Scientist: The site has a greasy isoleucine exposed on a helix, with glutamates on either side of it. It belongs to a putative toxin-antitoxin system toxin component of the PIN family, from the TACK group, possibly just one domain, and the binder is a nanobody.

Target: MKIVLDTNVLISALIKEGKPRNLLFEILRNHELVISREILEEVVIIANEPKIQKYVEQENIADFLRDLANSGSFVRIRSRFRAVKEDADDDAVLRTAIDGKASFIVSGDSHLLGMRRFRKVRIVTVAEMLRAFENNSI

Starting nanobody: QVQLVESGGGLVRPGGSLRLSCAASGSISRFPLMGWYRQAPGKQRELVARITRDGRTDYADSVKGRFTISRDNAKNAVYLQMNSLKPEDTAVYYCNAISLESVIGSYWGQGTQVTVSS

A model of the two together, with the target as the first chain:
């Protein structure tokens, strides 16, 4: 399956053990992580904020970015729609999913989750995505 | 692949100003993040200021209101305007860029010395 992880899910996977990291590894092993340059750029920006740099070293950030770039499926964004006016990062996630023909977006963001669906793309939590993999119902 | 060269360091009295420049050998428009770090003798390198591709900035608390980072993609340069300099600003200042192309990682300049002393 083709899955987009929003930036905050990716940052959570970077900084500690937990469900976001387990989900990332499951997708990289058995599914397809759809990514774009725009998502990777936002990961760079957030990971290098002073509050995040207290928890990760530059080499850990660099290794993570290389793993995503080497193991993910890159899409060039061609869509120009705006569905979330106040959050350009959310629009980049939506455009990545549409142009990459993803089935799911995994997010913790209430704005994206409140949409529940965008066109043919389902928007779910980390827990919902992991539960769906366990049930083999997708 | 990309080389970063800092300039504009020197000796200045407290309360003085300096402008640091970081010249890149290639296009900086491809870097999502560039910044300035500094390292004083016996201390760890610390973030001073950073700037994104679209011009968003962030500063260390110790330099807020005194330093201004800027980015000129047409000139392939990043600048640090340093005003109201204090002795504690004495350090080697390093330019940094983050690349997501070719070889992903951090790129560092060789540094420029800034000394604030009477």
């Amino acid at each position: 399956m083709k899955i987009v992880l929003d930036t905050n899910v990716l940052i959570s996977a970077l900084i500690k053990e937990g469900k976001p990291r387990n989900l990332l590894f499951e997708i990289l092993r058995n599914h397809e992580l759809v990514i774009s340059r725009e998502i990777l750029e936002e990961v760079v920006i957030i990971a290098n904020e002073p509050k995040i740099q207290k928890y990760v070293e530059q080499e850990n950030i660099a290794d993570f970015l290389r793993d995503l770039a080497n193991s993910g499926s890159f899409v060039r964004i061609r869509s120009r729609f705006r569905a979330v006016k106040e959050d350009a990062d959310d629009d980049a996630v939506l455009r990545t999913a549409i142009d990459g023909k993803a089935s799911f977006i995994v997010s913790g963001d209430s704005h994206l989750l409140g949409m529940r669906r965008f066109r043919k793309v389902r928007i779910v939590t980390v827990a919902e995505m992991l539960r769906a993999f366990e049930n083999n119902s997708i | 692949q990309v080389q970063l060269v800092e300039s504009g360091g020197g000796l200045v009295r407290p309360g003085g100003s300096l402008r640091l420049s970081c010249a890149a050998s290639g296009s900086i428009s491809r870097f999502p993040l560039m910044g300035w770090y500094r390292q004083a003798p016996g201390k760890q390198r610390e973030l001073v200021a950073r700037i994104t591709r679209d011009g968003r900035t962030d500063y260390a608390d110790s330099v807020k209101g005194r330093f201004t980072i800027s980015r000129d993609n047409a000139k392939n340069a990043v600048y640090l305007q340093m005003n109201s300099l204090k002795p504690e600003d004495t350090a080697v200042y390093y330019c940094n860029a983050i690349s997501l192309e070719s070889v992903i990682g951090s790129y560092w300049g060789q540094g420029t010395q800034v000394t604030v002393s009477s």

Colleague: That is the target's Ile45, near its Glu41, Glu42 and Glu49 on a mostly helical surface. Numbering runs sequentially along each chain, without an antibody scheme. Every structure and binding effect here comes from prediction, not laboratory measurement. Each mutant is compared with its parent, the best design up to that point.

Scientist: Would p.Pro32Ala/p.Asp58Asn disrupt binding?

Colleague: Yes, severely, the prediction says. The binder's Pro32, in CDR1, rests against the target's Glu41, while its Asp58, in CDR2, only grazes the target's Pro50. The mutant has no reliable placement. Losing proline's rigidity may loosen the loop, but either substitution could be responsible.

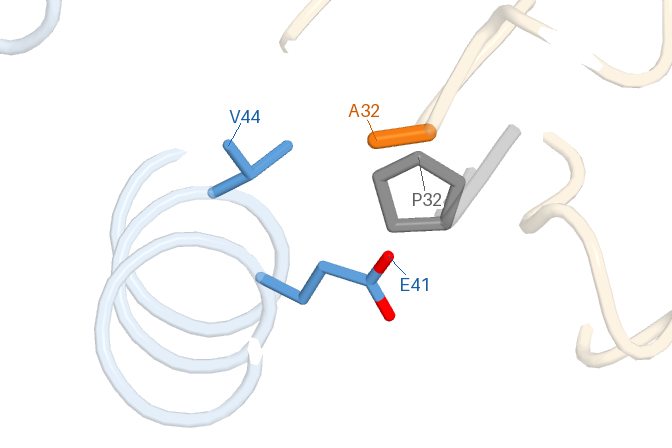
The p.Pro32Ala substitution near target Glu41 and Val44, with the old side chain gray, the new one orange and target residues blue. Only one of the repeated predictions is pictured each time, with dashes for its possible hydrogen bonds; the text follows the consensus of the predictions, so the two can differ.

Scientist: Does p.Leu100His strengthen or weaken the complex?

Colleague: It is predicted to weaken it greatly. The binder's Leu100, in CDR3, nestles against the target's Leu40, Glu41, Val44 and Leu65, and with histidine no convincing complex forms. A flat, polar ring probably fits this largely hydrophobic patch poorly.

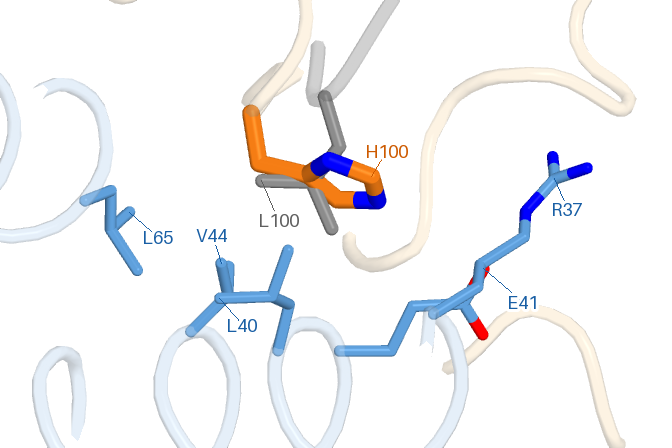
The p.Leu100His substitution among target Arg37, Leu40, Glu41, Val44 and Leu65.

Scientist: Does p.Arg50Tyr/p.Leu100Asp bind less or more avidly than the parent?

Colleague: Far less avidly in the model, which cannot settle on a binding mode. The binder's Arg50, in CDR2, hydrogen-bonds to the backbone of target Ile45, and tyrosine may not reproduce that. Aspartate at 100 would put a negative charge in the hydrophobic patch, beside Glu41. Both could contribute.

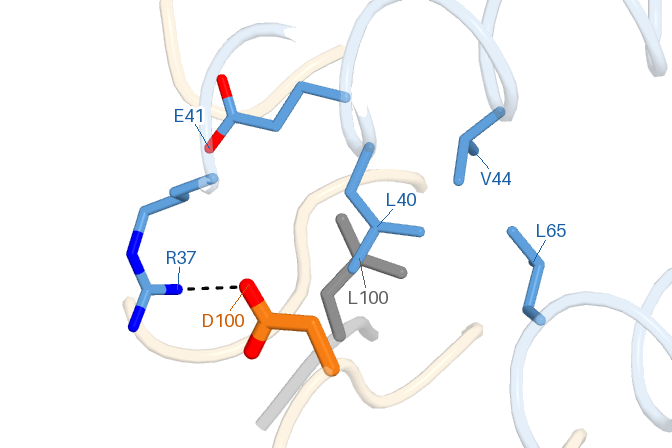
The p.Leu100Asp substitution beside target Leu40, Glu41, Val44 and Leu65.

Scientist: Is p.Glu101Ser an improvement or a regression?

Colleague: A predicted regression. The binder's Glu101, in CDR3, lies against the target's Arg37 and forms a salt bridge with it. Serine is short and neutral, so losing that pairing is a plausible cause, though the mutant's pose is too uncertain to confirm it.

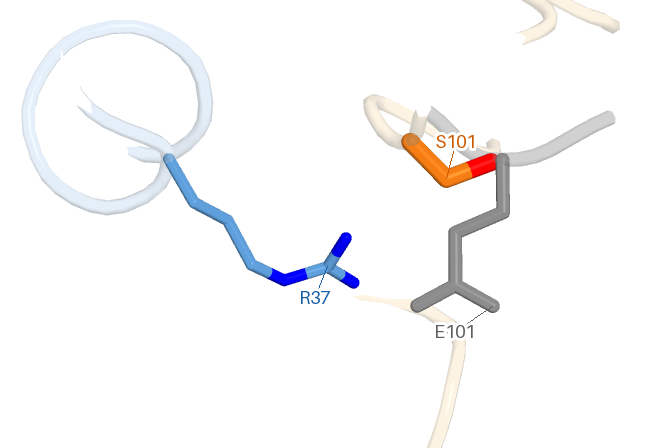
The p.Glu101Ser mutant laid onto the earlier design's pose, near target Arg37.

Scientist: What's the binding outcome of p.Arg56Tyr?

Colleague: A computed reduction. The binder's Arg56, in CDR2, makes a salt bridge with the target's Glu42. The tyrosine mutant has no dependable pose, perhaps because a neutral ring cannot replace arginine's grip on a carboxylate.

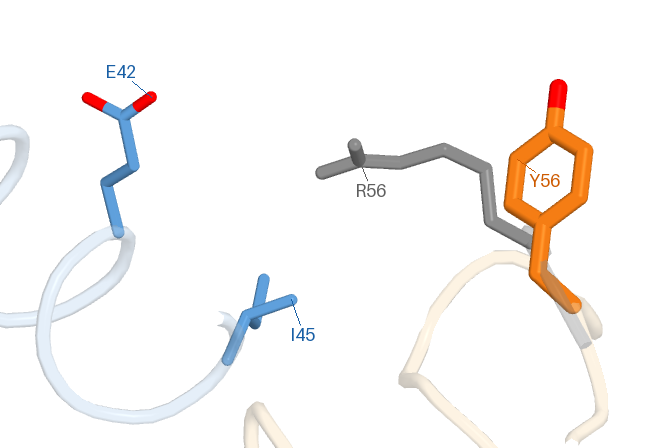
The p.Arg56Tyr substitution near target Glu42 and Ile45.

Scientist: If we introduced p.Arg30Lys, should we expect the binder to improve?

Colleague: No, expect no meaningful change. This CDR1 position makes a backbone hydrogen bond with the target's Arg37, and lysine retains it. Elsewhere, binder Ser106 and Trp108 reach target Gln58, while Leu100 lets go of Val44. The side chain at 30 seems to matter little, and the starting design remains the parent.

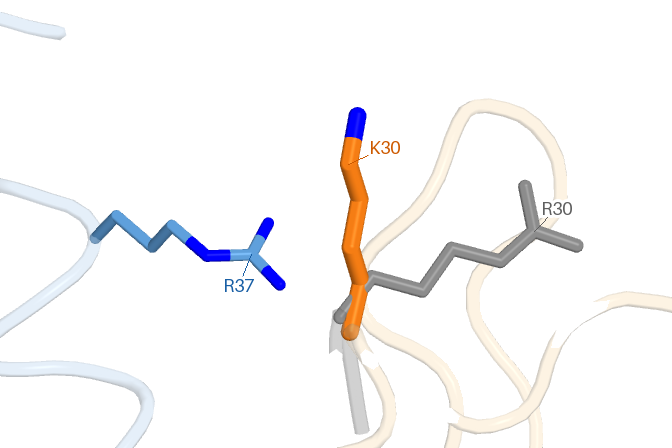
The p.Arg30Lys substitution beside target Arg37.

Scientist: Would p.Arg30His/p.Ile98Val disrupt binding?

Colleague: No, it enhances predicted binding, and both substitutions enter the parent. Oddly, both contacts fade: His30 only brushes the target's Arg37, and Val98, in CDR3, only brushes the Val44 that isoleucine leaned on. Elsewhere, binder Leu100 gains Arg37 and Val103 gains Ala62 and Leu65, while binder Leu33 leaves Val44 and Ile104 leaves Leu65. The smaller valine may let CDR3 resettle, but the credit cannot be divided.

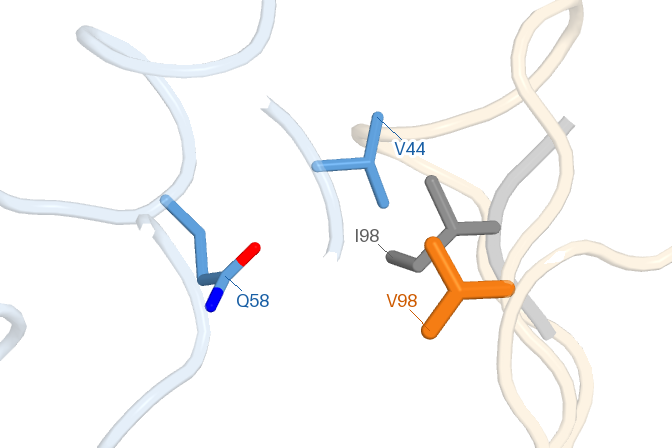
The p.Ile98Val substitution near target Val44 and Gln58.

Scientist: Does p.Leu33Met strengthen or weaken the complex?

Colleague: It weakens the modelled complex sharply. The parent's Leu33, in CDR1, sits against the target's Asn48, and with methionine no trustworthy arrangement emerges. Both are hydrophobic, so leucine's compact, branched shape may be what counts.

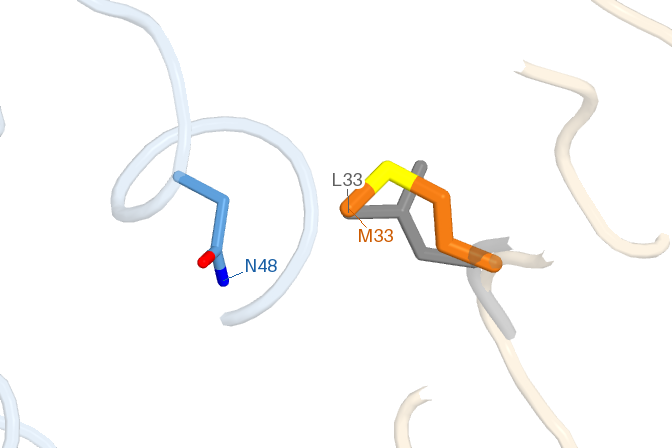
The p.Leu33Met substitution beside target Asn48.

Scientist: Is p.Leu33Asn/p.Arg50Glu/p.Arg56Gly a less or more avid binder?

Colleague: Much less avid, by prediction, and without a clear pose. In this parent, Arg50 lies against target Ile45, bonds to its backbone and forms a salt bridge with Glu49, which a glutamate would probably repel. Gly56 has no side chain to offer Glu42, and Asn33 replaces the leucine at Asn48 with something polar. Any of these could hurt.

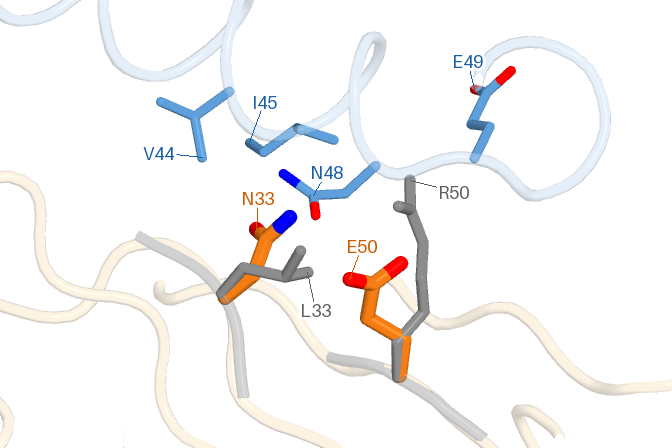
The p.Arg50Glu and p.Leu33Asn substitutions laid onto the earlier design's pose, near target Val44, Ile45, Asn48 and Glu49.

Scientist: For binding, is p.Arg50Lys/p.Arg56Tyr an improvement or a regression?

Colleague: A large computed regression, with the docking left unresolved. Lys50 keeps the charge but may not reach both the target's Ile45 backbone and Glu49 as arginine does. Tyr56 cannot form the Glu42 salt bridge and has already hurt on its own, so the lysine's share is unknown.

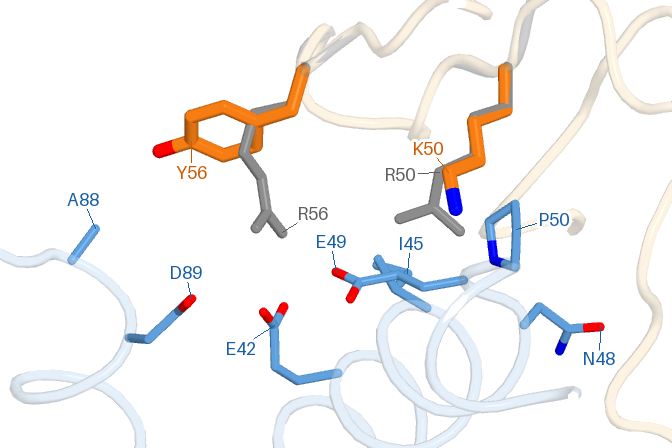
The p.Arg50Lys/p.Arg56Tyr mutant laid onto the earlier design's pose, near target Glu42, Ile45, Glu49 and Pro50.

Scientist: What happens to binding with p.Leu33Phe?

Colleague: A steep reduction is predicted, and the nanobody finds no convincing seat. A bulky ring may crowd the spot where leucine meets the target's Asn48. Taken with the methionine result, this suggests position 33 needs a particular shape as well as hydrophobicity.

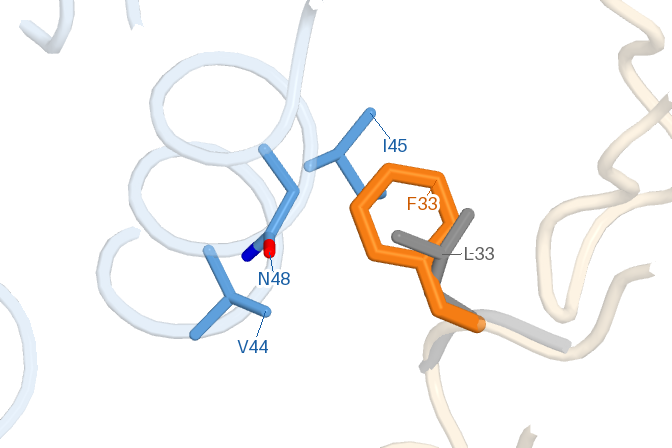
The p.Leu33Phe mutant laid onto the earlier design's pose, near target Val44, Ile45 and Asn48.

Scientist: Should we expect p.His30Arg/p.Glu101Ser/p.Val103Gly to improve the binder?

Colleague: No, expect a large decline, with no reliable pose. Glycine removes the CDR3 side chain that covers the target's Ala62 and Leu65, and adds flexibility. That is a reasonable suspect, since His30 hardly meets Arg37 and Glu101 has no lasting contact in this parent. Still, Ser101 hurt earlier, and nothing separates the substitutions here.

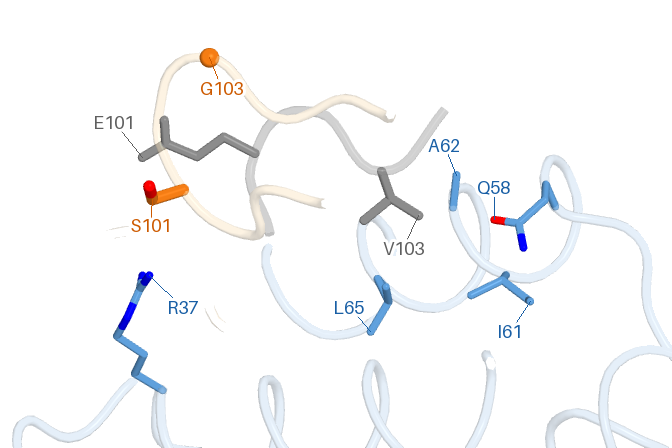
The p.Val103Gly and p.Glu101Ser substitutions laid onto the earlier design's pose, near target Arg37, Ala62 and Leu65.

Scientist: Would p.Arg56Lys disrupt binding?

Colleague: Yes, badly, according to the model, which no longer places the nanobody with confidence. Lysine keeps the positive charge, so charge alone seems insufficient for the salt bridge to the target's Glu42. Arginine's longer reach and its ability to offer paired hydrogen bonds may be needed.

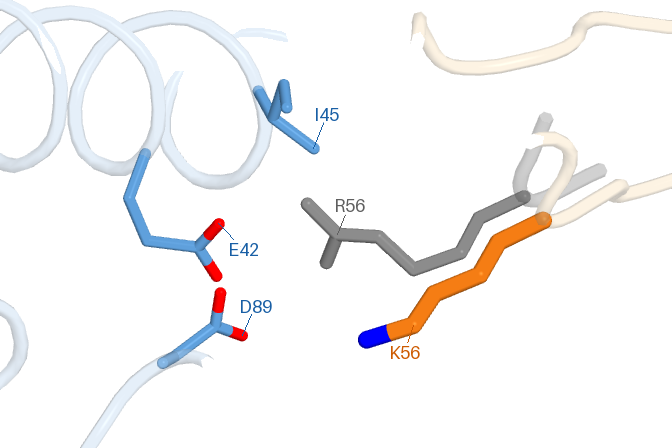
The p.Arg56Lys substitution near target Glu42, Ile45 and Asp89.

Scientist: Does p.His30Arg/p.Val103Met/p.Ser106Gly strengthen or weaken the complex?

Colleague: It strengthens the predicted complex and becomes the parent. Met103 keeps valine's contact with target Leu65, gives up Ala62 and adds a backbone hydrogen bond with Asn48. Binder Pro32 gains Ile45, Val98 gains Asn48 and Ile104 gains Ile61. The restored Arg30 holds no stable contact, nor does CDR3 position 106 before or after. A longer hydrophobe and a flexible glycine may reseat the loop, though no substitution is isolated.

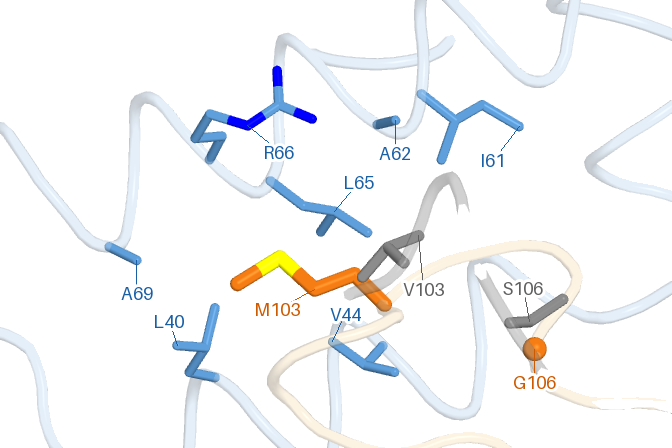
The p.Val103Met and p.Ser106Gly substitutions near target Leu40, Val44, Ala62 and Leu65.

Scientist: Does p.Pro32Ala/p.Ser99Asn bind less or more avidly than that parent?

Colleague: Less avidly, as modelled. Pro32 touches the target's Glu41 and Ile45, whereas alanine keeps only Glu41. Position 99, in CDR3, makes no persistent contact as either residue. The lost packing on Ile45 is a plausible cause, but Asn99 could also disturb its loop.

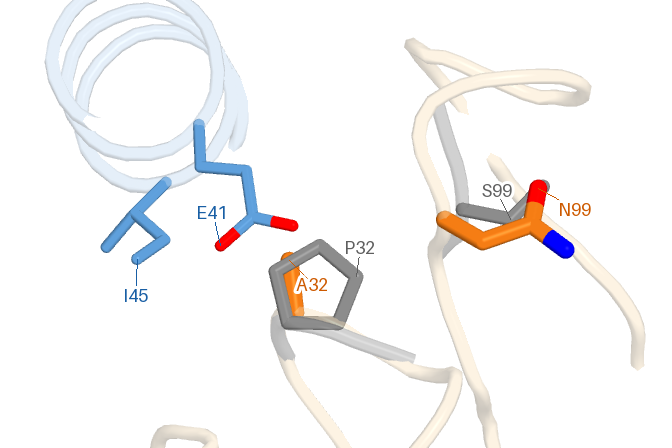
The p.Pro32Ala and p.Ser99Asn substitutions, with target Glu41 and Ile45.

Scientist: On this parent, is p.Arg56Tyr an improvement or a regression?

Colleague: A major predicted regression, leaving the binding mode uncertain. Arg56 still pairs with the target's Glu42 in the parent, and the remodelled CDR3 apparently cannot make up for exchanging it for tyrosine.

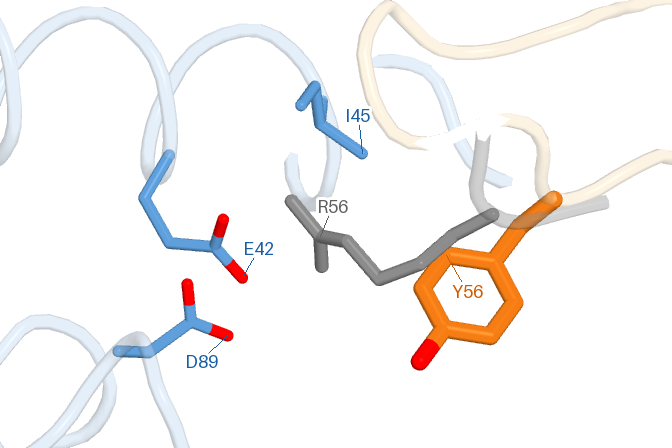
The p.Arg56Tyr substitution near target Glu42, Ile45 and Asp89.

Scientist: What's the outcome for binding of p.Ser102Arg?

Colleague: A predicted improvement, and it is carried forward. Neither serine nor arginine at this CDR3 position engages the target consistently, although the neighbouring Met103 now reaches target Leu40. The effect may be indirect, through loop shape, but the contacts do not really explain it.

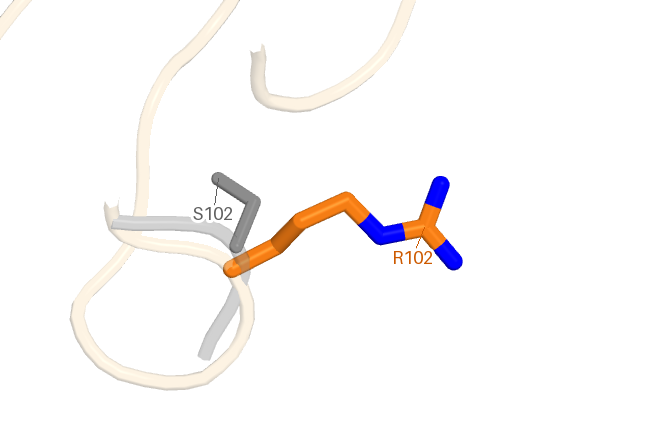
The p.Ser102Arg substitution, with no target residue close enough to be drawn.

Scientist: If we introduced p.Leu100Ile/p.Ile104Trp, should we expect an improvement?

Colleague: No, expect a severe decline, with no credible complex. In CDR3, Leu100 fits against the target's Arg37, Leu40 and Glu41, and Ile104 against its Asn48, Ile61 and Ala62. Isoleucine branches closer to the backbone than leucine, and tryptophan is much bulkier than isoleucine. Either could spoil the fit despite being hydrophobic.

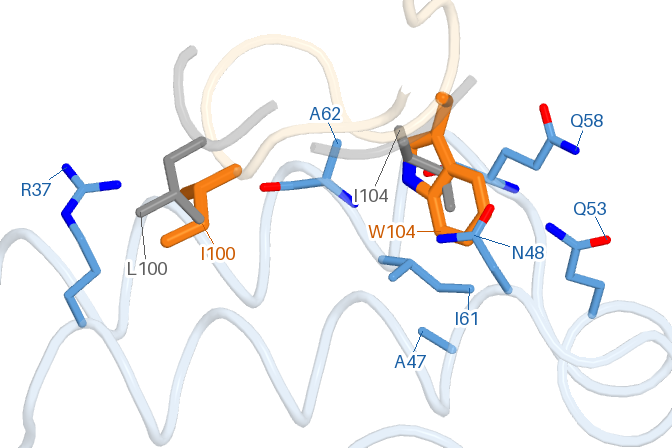
The p.Ile104Trp and p.Leu100Ile substitutions near target Arg37, Asn48, Ile61 and Ala62.

Scientist: Which design comes out best overall?

Colleague: The one carrying p.Ile98Val/p.Ser102Arg/p.Val103Met/p.Ser106Gly, with position 30 back at arginine. It is predicted to bind far better than the start, although confidence in its interface is only moderate.

Final nanobody: QVQLVESGGGLVRPGGSLRLSCAASGSISRFPLMGWYRQAPGKQRELVARITRDGRTDYADSVKGRFTISRDNAKNAVYLQMNSLKPEDTAVYYCNAVSLERMIGGYWGQGTQVTVSS

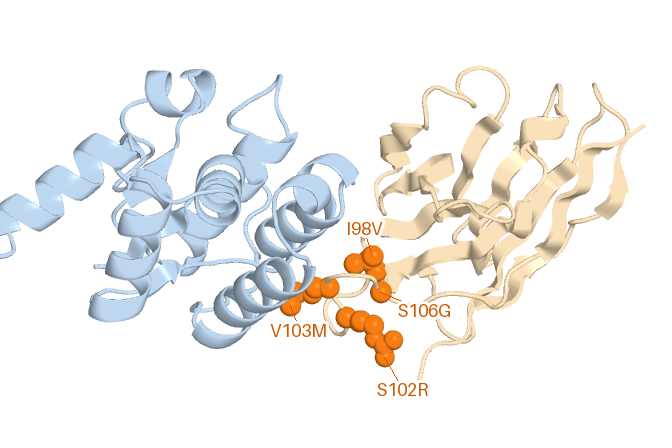
The whole final complex, with the target pale blue, the binder pale orange and side chains that differ from the start as orange spheres.

Scientist: So what does this target want from a binder?

Colleague: The predictions favor arginines facing its acidic residues: binder Arg50 with Glu49, Arg53 with Glu41 and Arg56 with Glu42. The evidence is firmest at 56, where even lysine falls short. Arg50 changes only alongside other positions, and Arg53 is never varied. Around the target's Ile45, they favor compact residues, the binder's Pro32, Leu33 and Thr52, while framework Leu47 rests on target Pro50.

In CDR3 they favor well-fitted hydrophobic side chains: Leu100 against the target's Arg37, Leu40 and Glu41, Met103 across Leu40, Val44 and Leu65, and Ile104 against Ile61 and Ala62. The target's Asn48 meets Val98 and Ile104 and hydrogen-bonds with the backbone at 103 and 105. Arg102 is favored without a direct contact, and position 30 looks tolerant.

They argue against replacing Arg56 or Leu33, putting polar residues at 100, or swapping Glu101 for serine. Less certainly, since these come only in combinations, they disfavor alanine at 32, a changed 50, isoleucine at 100, glycine at 103 and a large aromatic at 104.